# Tuning a minibinder against GreA

The target is GreA, a transcription elongation factor from Francisella tularensis subsp. holarctica.

Target sequence: MANDRVPMTPAGEQALRAELDKLKKIERPAIIEAIAEARDHGDLKENAEYHAARERQGIIEGRIKDIESKLSNAQVIDVTKIQANGMVIFGATVTIMNVDTEEETTYKIVGEDEADIDNQKISVVAPLARALIKKEEGDEITLDTPKGKVTYEIVAVEYK

Starting binder, 87 residues: SLEERLKELLERGEKIEKEMEKLVEEAGGELKEAFLQILTLFQAMLTGVRFELKYGPPEAITEEEVRSFRKIVEHFQRKLERMKRNR

The site on GreA combines nonpolar residues from strands (P7, I77) and loops (I82, M87, I89, F90, V124, V125) with polar Q75 and positively charged R5 and K134. All structures and binding effects here are computed predictions, not experimental findings. Each variant is made from, and compared with, the current lead, meaning the best design so far.

## 1. L41V and R50N

On binder helix 2, L41 rests against target I82, while R50 grazes target Q75. With these changes, the binder ends up with worse predicted binding. No reliable bound arrangement emerges, so the cause is unclear, and the starting design remains the lead.

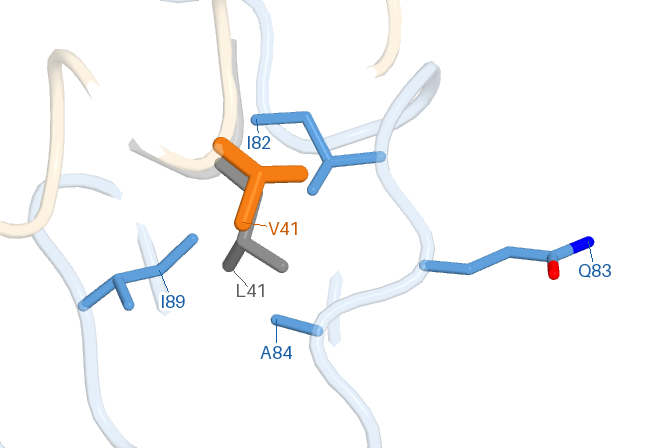
L41V beside target I82, Q83, A84 and I89, with the old side chain gray, the new one orange and target residues blue. Here and below, any dashes link polar atoms that lie close in one sampled model; only those that persist from model to model count as bonds in the text.

## 2. Q43L, A44Y and Y55M

The original helix 2 residues touch target Q75, I89 and V125, respectively. The verdict is reduced predicted binding. The binder's placement becomes uncertain. Tyrosine may overfill the space alanine occupies, though either companion change could contribute.

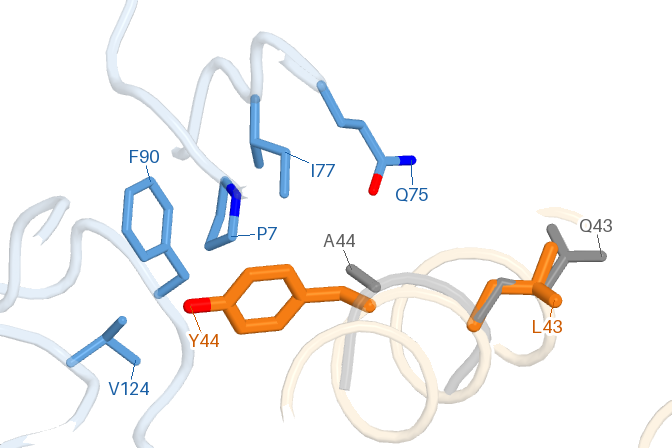
A44Y and Q43L near target P7, Q75, I77 and F90, with the old binder overlaid on the new pose.

## 3. E17S and E65D

E17, on binder helix 1, forms a salt bridge with target R5 and a hydrogen bond with target Q75. E65, on helix 3, pairs with target K134. With both changes in place, GreA is predicted to be engaged about as well as by the current lead, and neither is kept.

The shorter D65 preserves its salt bridge. S17 makes no lasting contact, but binder K18 and Q43 now meet target A2 and I77, which may compensate.

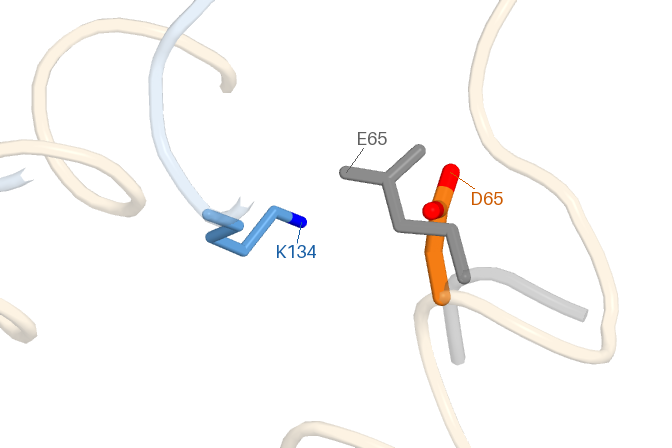
E65D beside target K134.

## 4. T40W and A44F

On helix 2, T40 lies against target I82 and A44 against target I89. This variant ends up binding worse in the prediction. It has no dependable docking position, perhaps because two large rings cannot fit where small side chains sat.

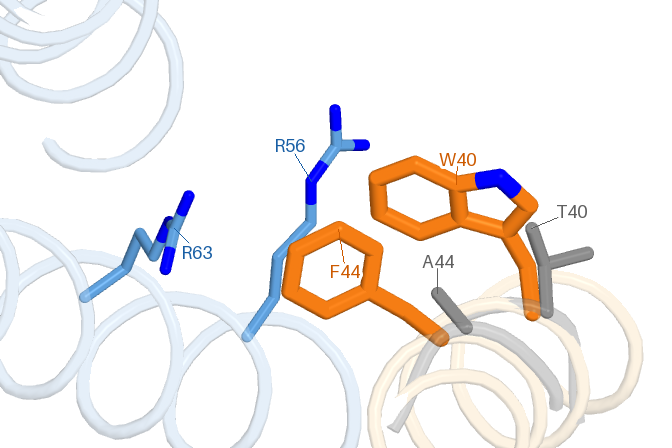
A44F and T40W with target R56 and R63, the old binder overlaid on the new pose.

## 5. M45Q and F51M

Helix 2 residue M45 contacts target M87, and F51 covers target P7, V124 and V125. The computed verdict is improved binding, and this variant becomes the current lead.

Q45 still touches target M87, while M51 keeps target P7 and V124 but loses V125. Flexible methionine may suit this nonpolar patch better than a rigid ring, but the contacts do not explain the gain, and neither change can take sole credit.

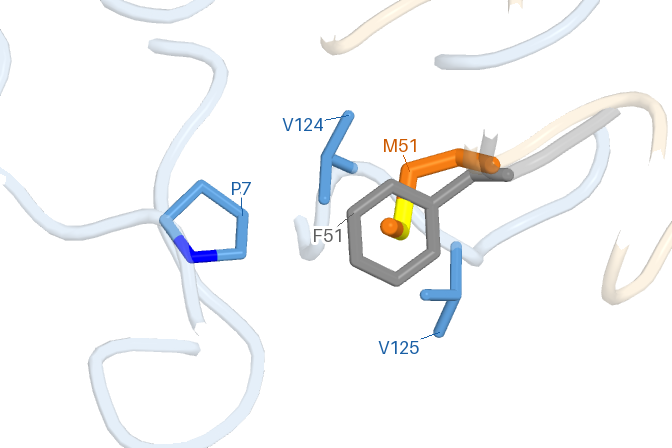
F51M beside target P7, V124 and V125.

## 6. Q43F

Q43, on helix 2, leans on target Q75. With phenylalanine in place, modelled engagement is far worse than for the current lead. The binder cannot be placed reliably, suggesting that a bulky ring with no hydrogen-bonding groups is a poor match for this polar neighbor.

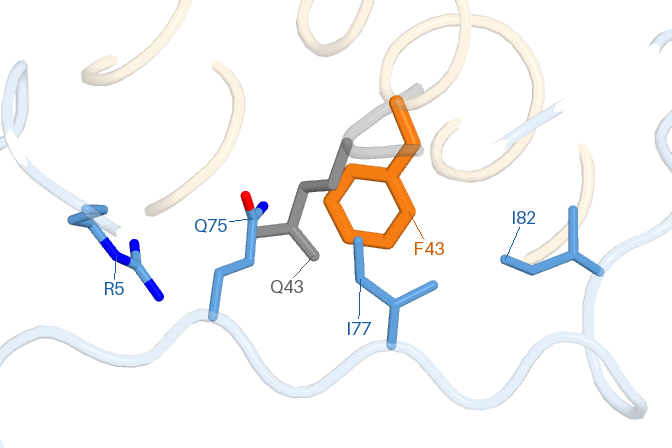
Q43F with target R5, Q75, I77 and I82.

## 7. E21Q, Q37Y and E65W

Binder E21 (helix 1) and E65 form salt bridges with target R5 and K134, respectively, while Q37 (helix 2) skims target K81 and I82. Predicted binding ends up far worse. No convincing complex forms, plausibly because two acids that complement the target's positive charges vanish together.

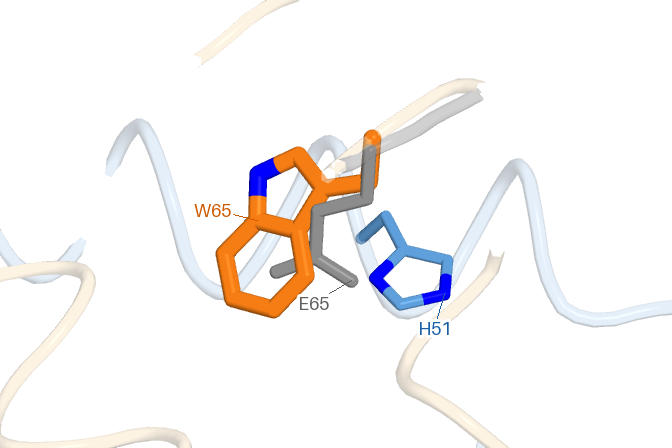
E65W with target H51, the old binder overlaid on the new pose.

## 8. G48M and G56E

G48, on helix 2, lightly touches target I133, and G56, in a binder loop, brushes target R130. The verdict is sharply reduced predicted binding. The bound geometry is uncertain. Glycine permits close approach and unusual backbone turns, so added side chains could crowd the interface or strain the loop.

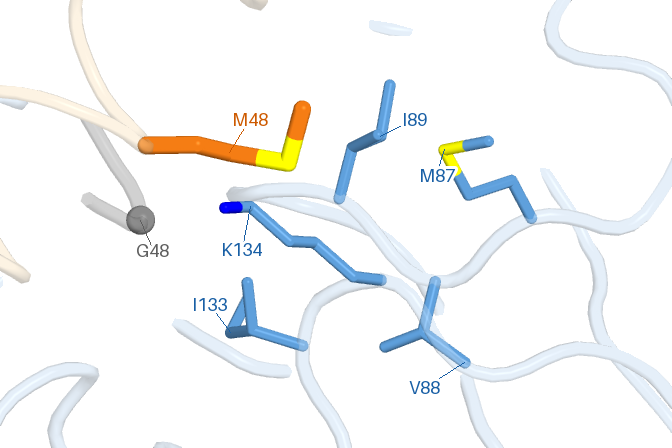
G48M among target M87, V88, I89, I133 and K134.

## 9. Q37L and A44M

Binder Q37 has only glancing contact with target K81 and I82, while A44 sits on target I89. With both replaced, GreA is expected to be engaged far worse than by the current lead. No trustworthy placement results, and extra bulk at position 44 is again a suspect.

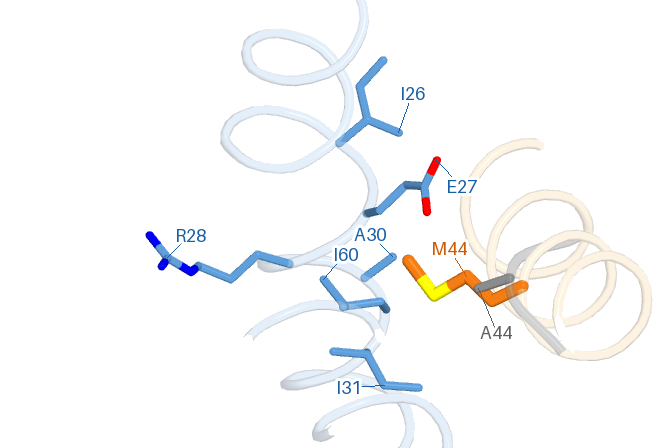
A44M with target I26, E27, I31 and I60, the old binder overlaid on the new pose.

## 10. E21D, A44Y and G48M

Binder E21 pairs with target R5, A44 meets target I89, and G48 just reaches target I133. The binder ends up far worse in computed binding. Its position is unresolved. Two enlarged residues a turn apart could hold helix 2 off the surface, and the shortened acid may also matter.

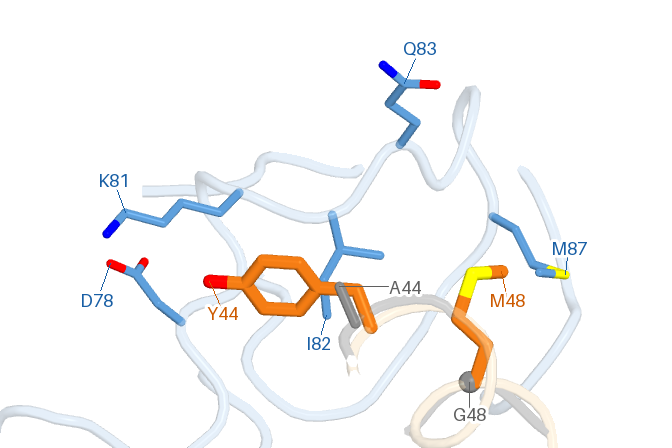
A44Y and G48M with target D78, K81, I82 and M87, the old binder overlaid on the new pose.

## 11. E17Y, Q43T and E52D

Binder E17 engages target R5 and Q75, Q43 also touches that glutamine, and E52 on helix 2 bridges to target K134. The predicted verdict is greatly reduced binding. With three polar contacts altered and no reliable structure, the loss cannot be assigned to one change.

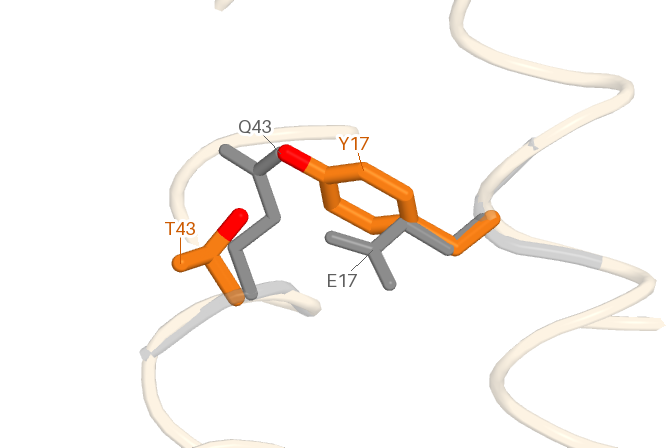
E17Y and Q43T, with the old binder overlaid on the new pose.

## 12. T47I

T47, on helix 2, sits against target P7 and F90. With isoleucine in place, GreA is predicted to be engaged better than by the current lead, so T47I is carried forward alongside M45Q and F51M.

I47 keeps both contacts and adds target Q75 and I77. Binder M51 picks up target V125, while Q43 leaves target Q75. Trading a hydroxyl for a larger hydrocarbon group probably fills this mostly nonpolar patch more completely.

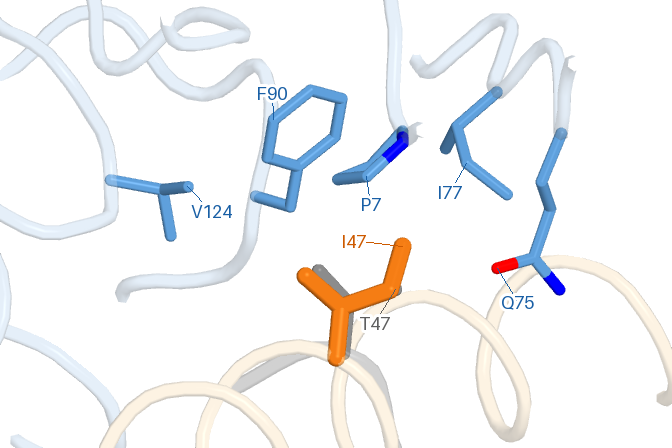
T47I among target P7, Q75, I77, F90 and V124.

## 13. A44V

Binder A44 rests on target I89. With valine, predicted binding ends up about as good as before, and the lead keeps alanine.

V44 reaches target I82 as well as I89, but binder L41, Q45 and I47 lose target I82, M87 and Q75, respectively. A modest enlargement seems to fit, at its neighbors' expense.

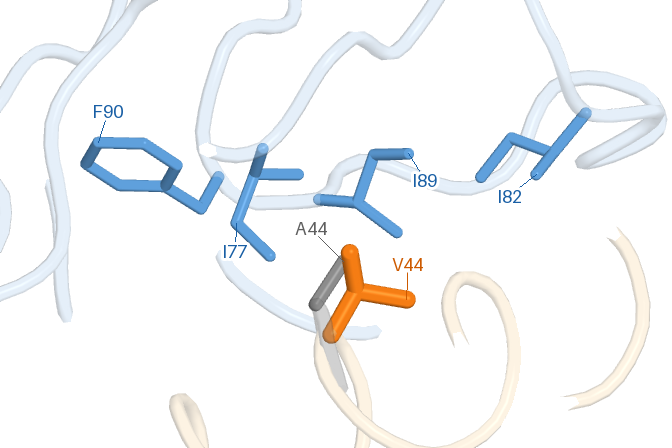
A44V among target I77, I82, I89 and F90.

## 14. R5E, Q37E and I72A

The binder's own R5 (helix 1) and I72 (helix 3) make no lasting target contact, and Q37 grazes target K81 and I82. The verdict is essentially unchanged predicted binding, so the lead stands.

E37 settles against target I82, and binder E14 and K54 reach target N3 and M1. These gains may be offset as binder L41 loses target I82, M51 loses target P7, and E52 loses its bridge to target K134.

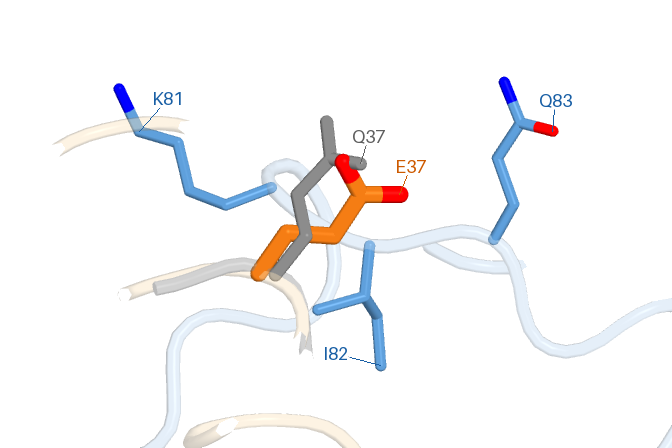
Q37E beside target K81, I82 and Q83.

## 15. E17Y

Binder E17 holds target R5 by a salt bridge and Q75 by a hydrogen bond. With tyrosine in place, computed engagement is far worse than for the current lead.

Y17 finds no stable partner. Binder E21 also loses its salt bridge, L41 and Q45 lose their packing, and K18 approaches the like-charged target R5. New hydrogen bonds from binder E14 and Q37 apparently do not compensate. Since serine is tolerated in variant 3, on an earlier lead, the ring's bulk probably matters beyond the missing charge.

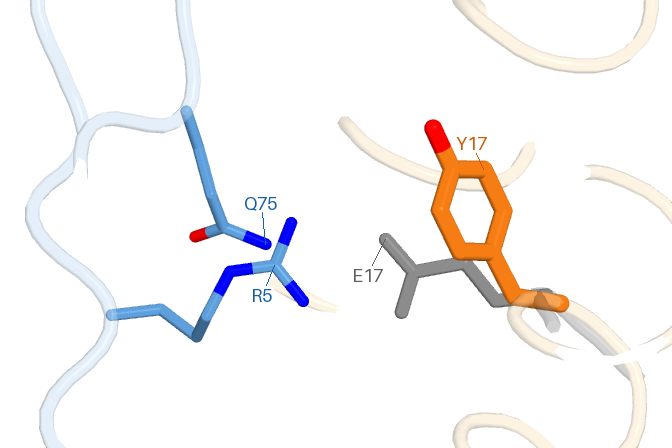
E17Y with target R5 and Q75.

## 16. Q37S

Binder Q37 only brushes target K81 and I82. Modelled binding ends up about the same, and the change is not kept. S37 hydrogen-bonds to the backbone of target K81 while binder M51 loses target V125, possibly an even trade.

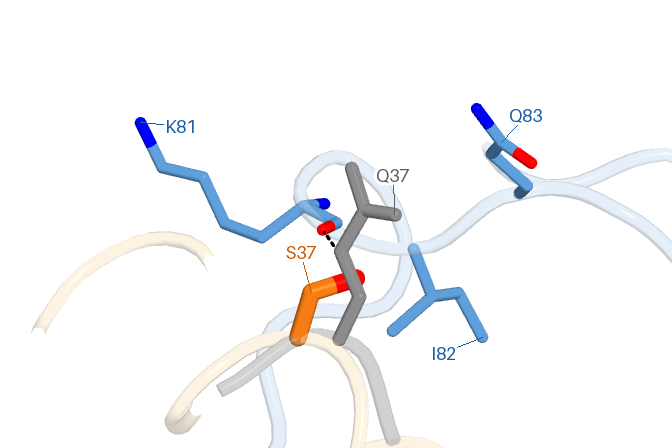
Q37S beside target K81, I82 and Q83.

## 17. E3R, L36E and L41E

Binder E3 (helix 1) and L36 (helix 2) have no consistent target contact, while L41 touches target I82 and A84. The verdict is slightly improved predicted binding, and all three changes are kept.

E41 still meets target I82, presumably through its carbon stem, and R3 and E36 stay off the target. Binder R50 moves near target R5, normally an unfavorable pairing, so the contacts do not explain the small gain.

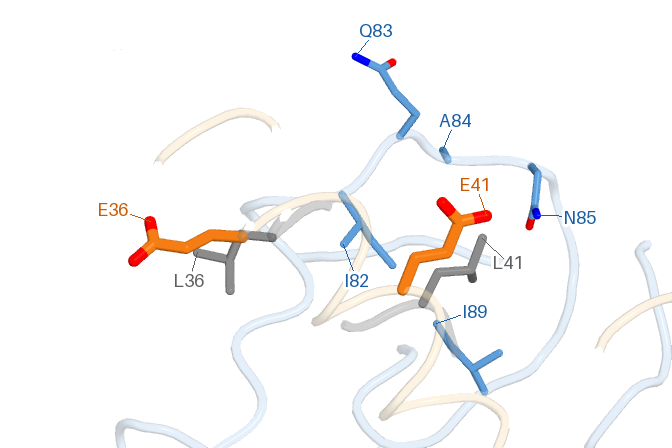
L41E and L36E with target I82, Q83, A84, N85 and I89.

## The final design

Variant 17 is the best overall, carrying E3R, L36E, L41E, M45Q, T47I and F51M. It is predicted to bind far better than the start, with moderate confidence in its interface.

Final sequence: SLRERLKELLERGEKIEKEMEKLVEEAGGELKEAFEQILTEFQAQLIGVRMELKYGPPEAITEEEVRSFRKIVEHFQRKLERMKRNR

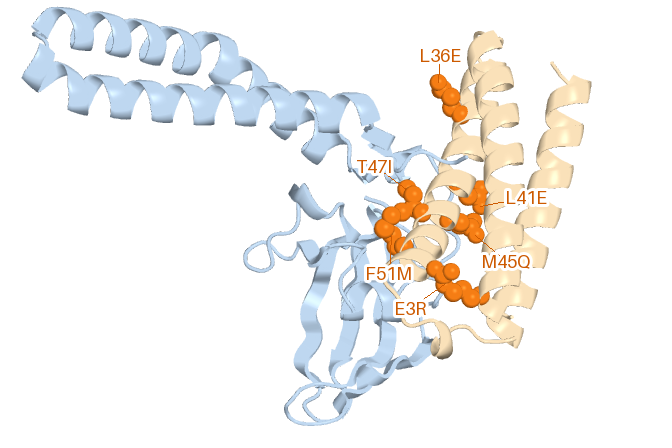
The final complex, with GreA pale blue, the binder pale orange and side chains that differ from the start as orange spheres.

## What GreA wants from a binder

The predictions favor a closely fitted helix 2. Isoleucine at binder position 47, against target P7, Q75, I77 and F90, is the only improvement traced to a single change. Methionine at 51, over target P7, V124 and V125, is favored together with glutamine at 45. Binder T40 and E41 contact target I82, and Y55 adds packing on target V125.

Around this core, the predictions favor keeping acids: binder E17 and E21 facing target R5, and E52 and E65 facing target K134. Position 37 accepts glutamine, glutamate or serine, and position 44 accepts alanine or valine.

The clearest changes to avoid are tyrosine at 17 and phenylalanine at 43, each of which alone sharply lowers predicted binding. Large residues at 44 and methionine at 48 also appear disfavored, although they are tested only alongside other changes.